# Tuning a minibinder for a cyclic nucleotide-binding domain protein

The target is a cyclic nucleotide-binding domain-containing protein from Dermacoccaceae.

Target sequence: MSSAQLKQILAGIDLFTGLSPAAIAQIAESGSNFRSGPGSNVITEGSKDSGLRVVLQGSANVVVGGEDRGQIGVGDYVGELSMIDGAPRSATITAGPEGVETFALSPMAFMPLVRNDGDIAAALLKTLVARLRKVEAAQK

Starting binder: MSKKKGKDSNEEMVKTVHKLVKKAQKAKDPEERKYYFRQIKREVRKLSEDKARKGMLELLDEFQ

Co-folded model of the target and the binder:
Amino acid sequence: MSSAQLKQILAGIDLFTGLSPAAIAQIAESGSNFRSGPGSNVITEGSKDSGLRVVLQGSANVVVGGEDRGQIGVGDYVGELSMIDGAPRSATITAGPEGVETFALSPMAFMPLVRNDGDIAAALLKTLVARLRKVEAAQK
Amino acid sequence: MSKKKGKDSNEEMVKTVHKLVKKAQKAKDPEERKYYFRQIKREVRKLSEDKARKGMLELLDEFQ
């Protein structure tokens, strides 16, 4: 996947809404791309390899506590909050029938960007606040 | 003797807000949830960039 295609996908996910092209470029430079063959394991629930994973191509299946949570595709992501606290993986992700390509960003790579750029920090805060709004809407 | 803790309040603030959000999500009592929202607003005031800070505080005020 080209650097331009990666940046376009990252700029389009709601986690990074409003970030400058320069901030998106820094995020892209700080992570790595991985390809996983059909049905192979991408993330294991309980593992300590925390951080963000963004689907760049293909699809993946999500399982939590043994329950199928469905499929994720291009532009979907998991682990955004584990970048903050380093918590173990809370879901198992397996590559879909055509495999999956993912962008991975560790807490060690990401939190320095948060430290040095208040706009990146604000993007995370916006995601956290949005989770509160969804919970409140569902409870009423 | 001193730690390398003085580098960045943004990171510490984000971590603290994350914990407070988790507490607010689990709280069933509206007054308890309101308390956590006040603490989240207090933490967000530590955000260094003025526009980002104002935007976040306006967003949090919509929970009032």

All structures and binding outcomes here are computed predictions, untested by experiment.

## 1. Q25E

Q25, on the binder's first helix, rests against target V135. Is Q25E predicted to enhance affinity, reduce it or leave it alone?

Predicted affinity is enhanced. E25 keeps that contact and adds a salt bridge to target R131, the likely source of the gain. This candidate becomes the template, the best design so far, on which new mutations are made.

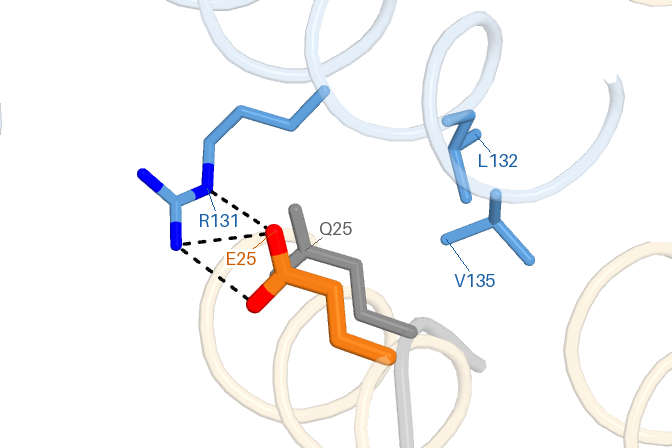
Q25E beside target R131, L132 and V135, with the old side chain gray, the new one orange and target residues blue. Only one of the repeated predictions is pictured each time, with dashes for its possible hydrogen bonds; some don't hold up in repeat predictions, and the text doesn't count them.

## 2. V21Q and E25Q

Binder V21 touches target L128, while E25 pairs with target R131. With V21Q and E25Q, would modelled binding get stronger?

No, it is expected to weaken, so the template stands. Q21 only grazes the target, and Q25 loses the salt bridge. Either the polar group on a hydrophobic patch or the missing charge could be responsible.

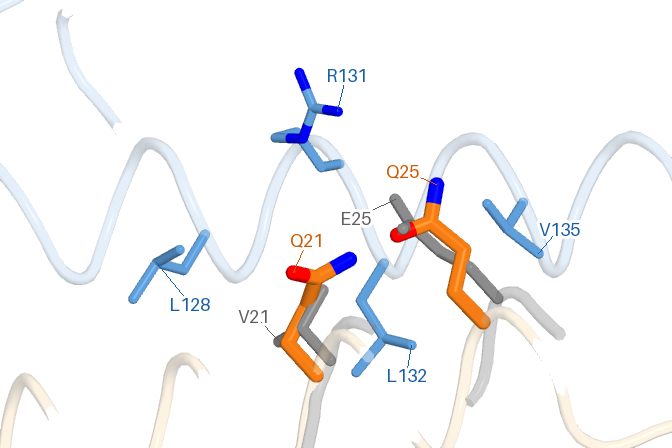
V21Q and E25Q near target L128, R131, L132 and V135.

## 3. N10R

Early in the first helix, binder N10 meets target R115 and A121. After N10R, does the modelled binder hold on more or less avidly?

Far more avidly, the prediction suggests. R10 keeps those neighbours, reaches target D117 and G118, and hydrogen-bonds to the backbone of target R115. Arginine's length and hydrogen-bond donors probably suit this turn in the target. N10R joins the template.

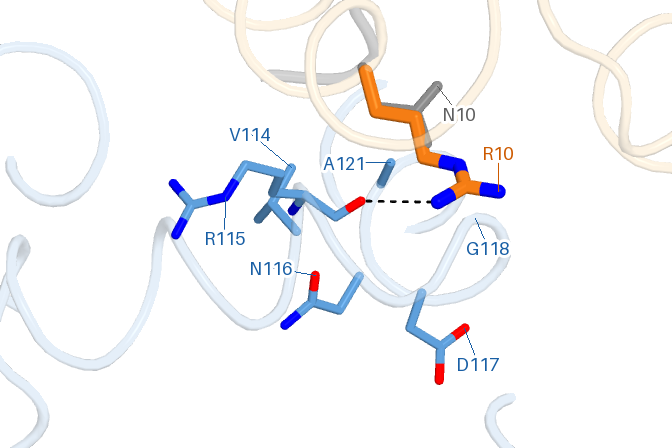
N10R beside target R115, D117, G118 and A121.

## 4. A24Y

Binder A24, in the first helix, just brushes target L132 and V135. How would you characterise the predicted effect of A24Y?

Strongly unfavourable: computed binding suffers badly, and A24 stays. Y24 lies against both residues and hydrogen-bonds to target E136, but binder F37 loses target V135 and binder M56 loses target V129. The large ring may disturb the surrounding fit.

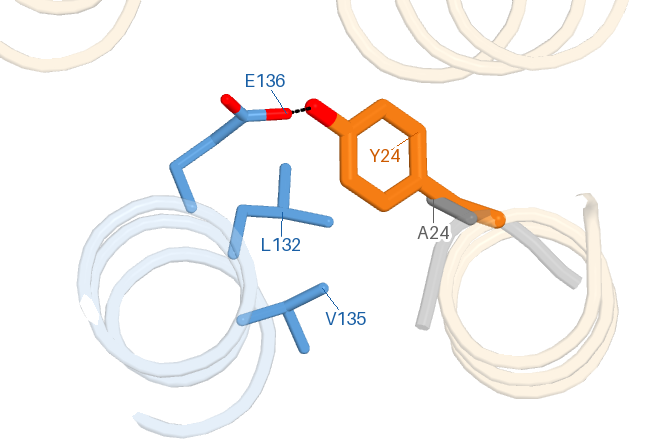
A24Y near target L132, V135 and E136.

## 5. K7Q

Binder K7, in the first helix, leans on target R115. A colleague expects K7Q to bind more poorly than the template; do you agree?

Predicted binding is comparable, so K7 remains. Q7 retains the contact and hydrogen-bonds to target N116, a bond that may be worth little more than those glutamine makes with water.

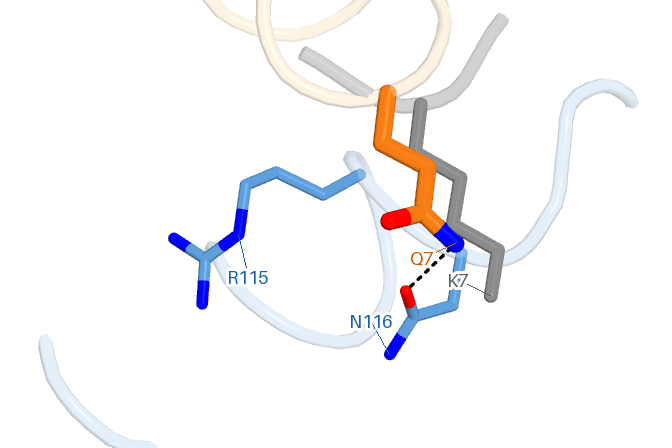
K7Q beside target R115 and N116.

## 6. H18K and M56F

The binder's first-helix H18 contacts target L81, I84 and L128 and hydrogen-bonds to D85. Its third-helix M56 lies against target L125, K126 and V129. Would you class H18K with M56F as enhancing, reducing or neutral for predicted affinity?

Predicted affinity is sharply reduced, and the candidate is dropped. No reliable bound arrangement emerges, so contacts cannot explain the loss. A charge among hydrophobic residues or an ill-fitting ring are both possibilities.

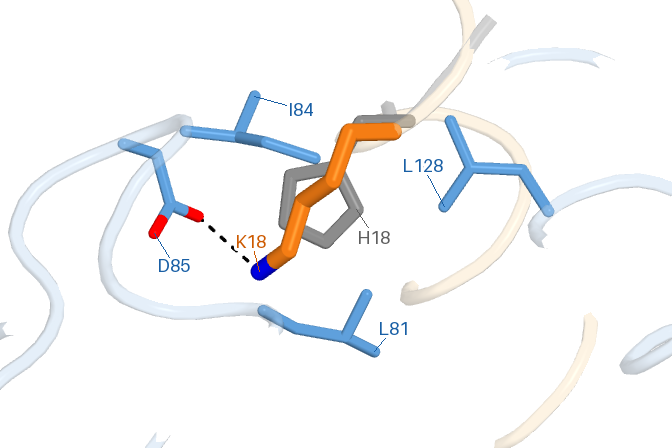
H18K with target L81, I84, D85 and L128.

## 7. H18L and L59E

Binder H18 still bonds to target D85, and third-helix L59 touches target V129. If the binder carried H18L and L59E, would predicted binding strengthen?

Yes, it is expected to, and both enter the template. L18 gives up the hydrogen bond but keeps histidine's mostly hydrophobic neighbours. E59 retains target V129 and forms a salt bridge with target R133. A better hydrophobic match, the charge pair or both may help.

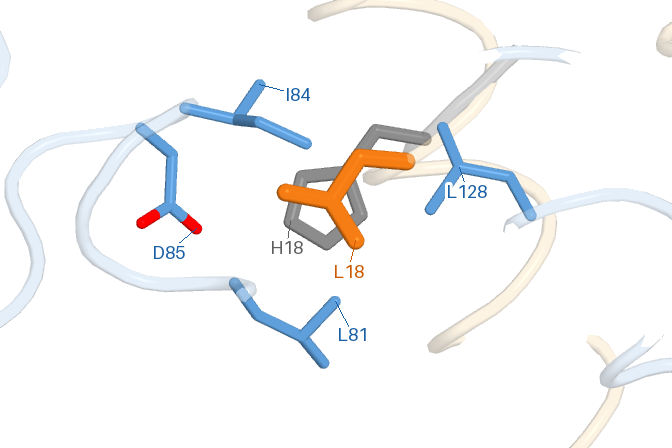
H18L with target L81, I84, D85 and L128.

## 8. K15V and A24L

In the binder's first helix, K15 contacts target M111, and A24 skims target L132 and V135. After K15V and A24L, is modelled binding more or less avid?

Apparently neither; the prediction is about level, and the template stays. V15 switches to target I84, while L24 still makes only glancing contact. Binder V21 loses target L128, so gains and losses may cancel.

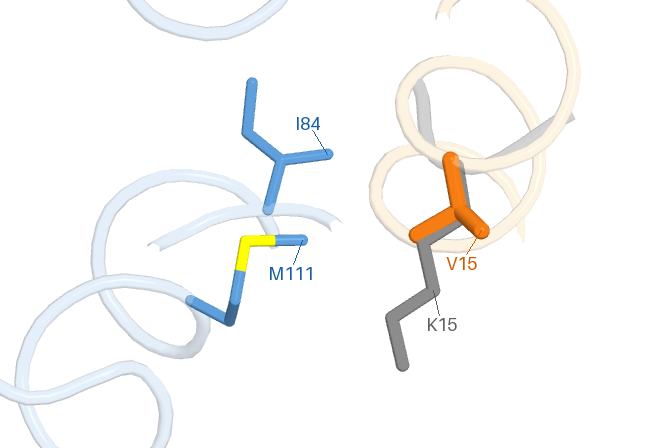
K15V near target I84 and M111.

## 9. E49A

Binder loop residue E49 rests on target G118, near the similarly negative D119. What is the predicted effect of E49A?

Very unfavourable: modelled binding falls steeply, so E49 is retained. A49 loses target G118 and scarcely reaches D119, while binder K15 loses target M111. Easing charge repulsion ought to help, and these small changes do not explain so large a drop.

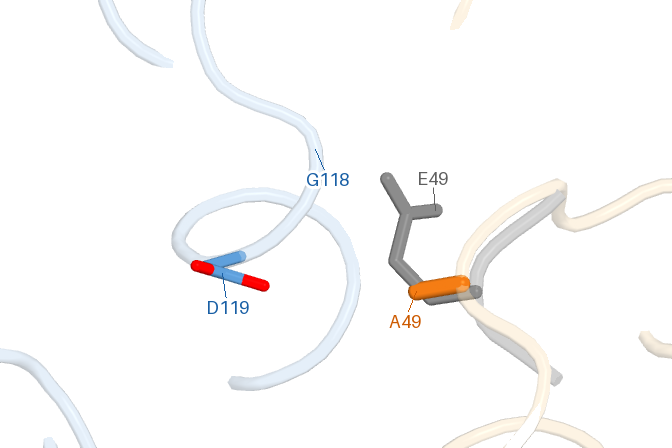
E49A beside target G118 and D119.

## 10. F37Y and F63L

The binder's second-helix F37 touches target L132, and its third-helix F63 meets target L132, R133 and E136. Should a colleague expect poorer binding from F37Y with F63L?

No, predicted binding is stronger, and the template takes both. Y37 hydrogen-bonds to target E136, which also gains a salt bridge from binder R33, while L63 keeps phenylalanine's partners. The polar links plausibly help, though neither mutation is tested alone.

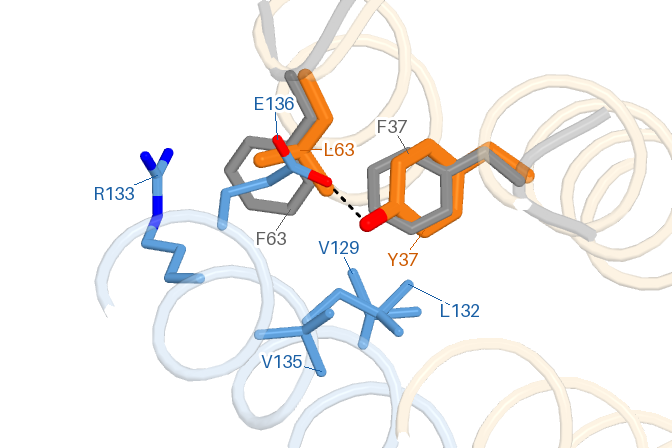
F37Y and F63L around target L132, R133 and E136.

## 11. E62Q

Binder E62, on the third helix, forms a salt bridge with target R133. Is E62Q predicted to be affinity-enhancing, affinity-reducing or neutral?

Neutral, by the computation, and E62 stays. Q62 has no lasting contact with the target, suggesting that this bridge contributes little in the present template.

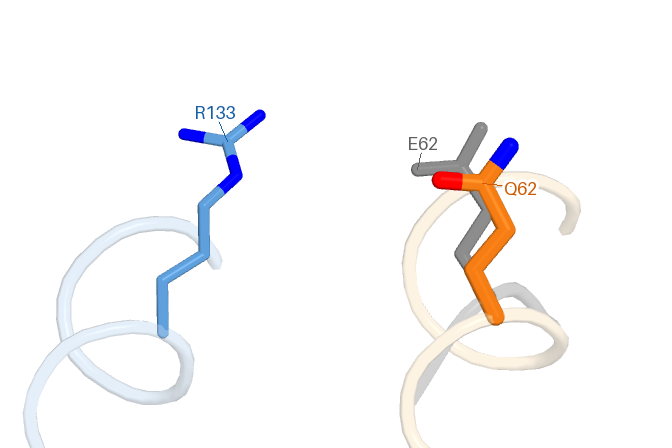
E62Q near target R133.

## 12. V14W and V21F

On the binder's first helix, V14 nestles among target I84, A121, L124 and L125, and V21 meets target L128, R131 and L132. Would V14W with V21F strengthen modelled binding?

No, it is predicted to weaken greatly, and both valines stay. The candidate cannot be placed reliably on the target. One or both rings probably overfill spaces that suit valine.

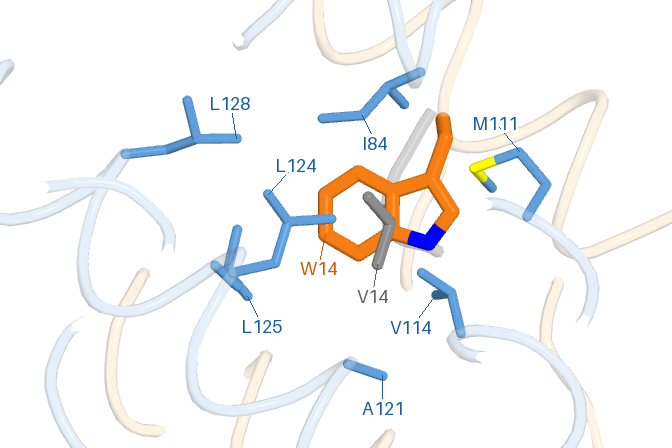
V14W among target I84, A121, L124 and L125.

## 13. E49L and M56I

Binder E49 touches target G118, and binder M56 spans target L125, K126 and V129. Do E49L and M56I make predicted binding more or less avid?

Neither, it seems; computed binding looks unchanged, and the template holds. L49 contacts target G118 and D119, and I56 keeps methionine's partners. Leucine may preserve bulk that alanine lacks, although the accompanying mutation clouds the comparison.

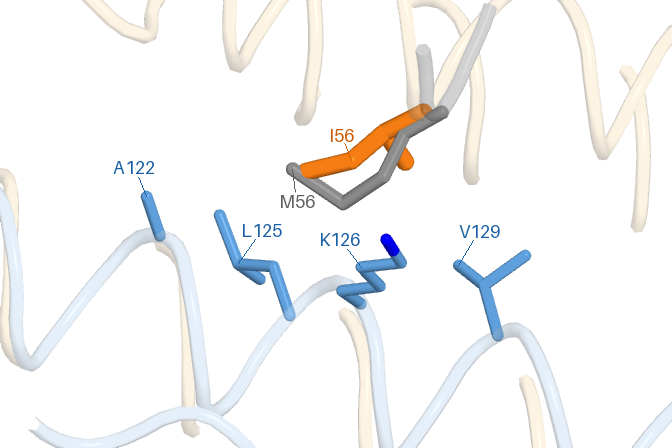
M56I beside target A122, L125, K126 and V129.

## 14. K7R

Binder K7 still lies against target R115. How would you describe the computed effect of K7R?

Neutral: predicted binding is essentially unaltered, and the mutation is not kept. R7 makes no persistent target contact. Together with K7Q, this suggests that the position matters little.

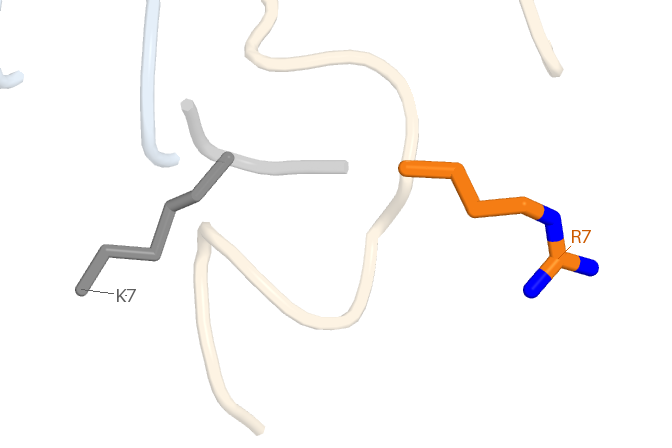
K7R, with the old binder overlaid on the new pose and no target residue near enough to draw.

## 15. L47F and E49L

In the binder's loop, L47 touches target A122 and L125, and E49 sits near target G118 and D119. Is it true, as a colleague suspects, that L47F with E49L lowers predicted affinity?

Yes, modelled binding is poorer, and neither is adopted. F47 adds target A121 while binder V14 loses it, and L49 keeps target G118. The ring may compete with V14, but its effect is not isolated.

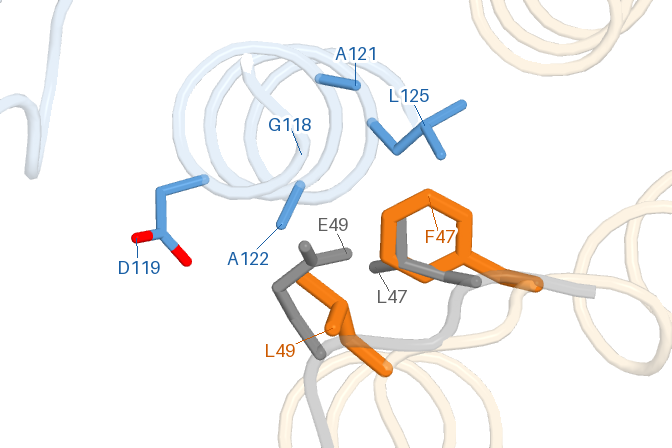
L47F and E49L near target G118, D119, A121, A122 and L125.

## 16. Y37L and L47F

Binder Y37 contacts target L132 and hydrogen-bonds to E136, while binder L47 meets target A122 and L125. How would you classify Y37L with L47F for predicted affinity?

It is computed to be affinity-reducing, so the template is unchanged. F47 again reaches target A121, but L37 hardly reaches tyrosine's partners and cannot form its hydrogen bond. That loss is a plausible cause, though L47F may contribute.

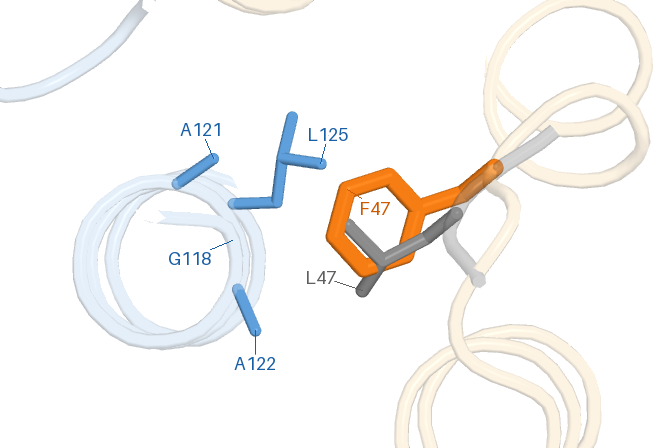
L47F beside target G118, A121, A122 and L125.

## 17. L47F and M56I

Binder L47 and M56 both lean on target L125. With L47F and M56I, would predicted binding get stronger?

No, it is expected to stay about the same, and neither is kept. I56 preserves methionine's contacts, while F47 gains target A121 and binder V14 again loses it. That exchange therefore seems insufficient to explain the loss in candidate 15.

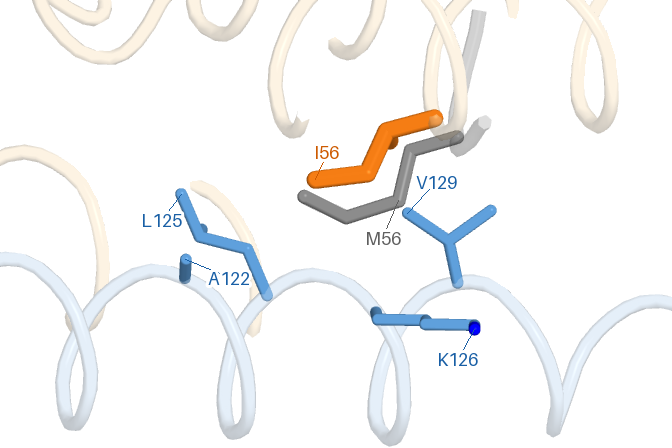
M56I near target A122, L125, K126 and V129.

## The resulting design and what the target favours

The best design is candidate 10, carrying N10R, H18L, Q25E, F37Y, L59E and F63L. Its interface is confidently modelled, and it is predicted to bind far better than the starting binder.

Final sequence: MSKKKGKDSREEMVKTVLKLVKKAEKAKDPEERKYYYRQIKREVRKLSEDKARKGMLEELDELQ

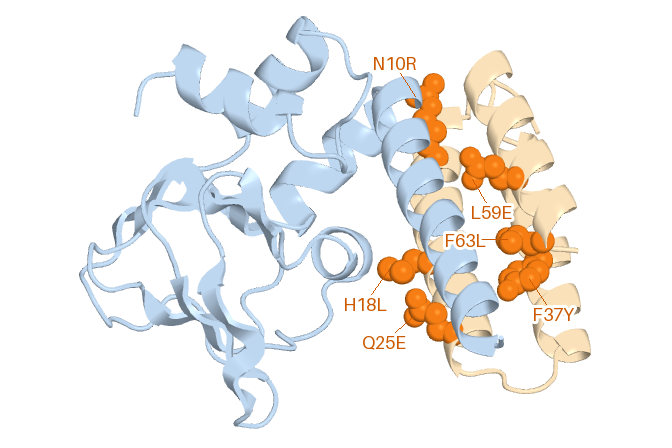
The final complex, with the target pale blue, the binder pale orange and side chains that differ from the start as orange spheres.

The predictions favour a core of modestly sized hydrophobic side chains. Binder V14, V17, L18 and V21 cover the surface around target I84, L125 and L128, while binder L47 and M56 also meet target L125. Isoleucine appears tolerated at binder position 56.

Around that core, they favour well-placed polar groups. The clearest cases are binder R10, bonding to the backbone of target R115, and binder E25, pairing with target R131. Binder Y37, facing target E136, has support only from paired mutations. So does binder E59, whose salt bridge does not persist in the final model. Binder positions 7 and 62 seem forgiving.

The predictions argue against tyrosine at binder position 24, alanine at 49, and the pairs V14W with V21F, H18K with M56F, and V21Q with E25Q. No candidate containing L47F improves on its template. Extra bulk and extra contacts appear useful only where the neighbouring side chains can accommodate them.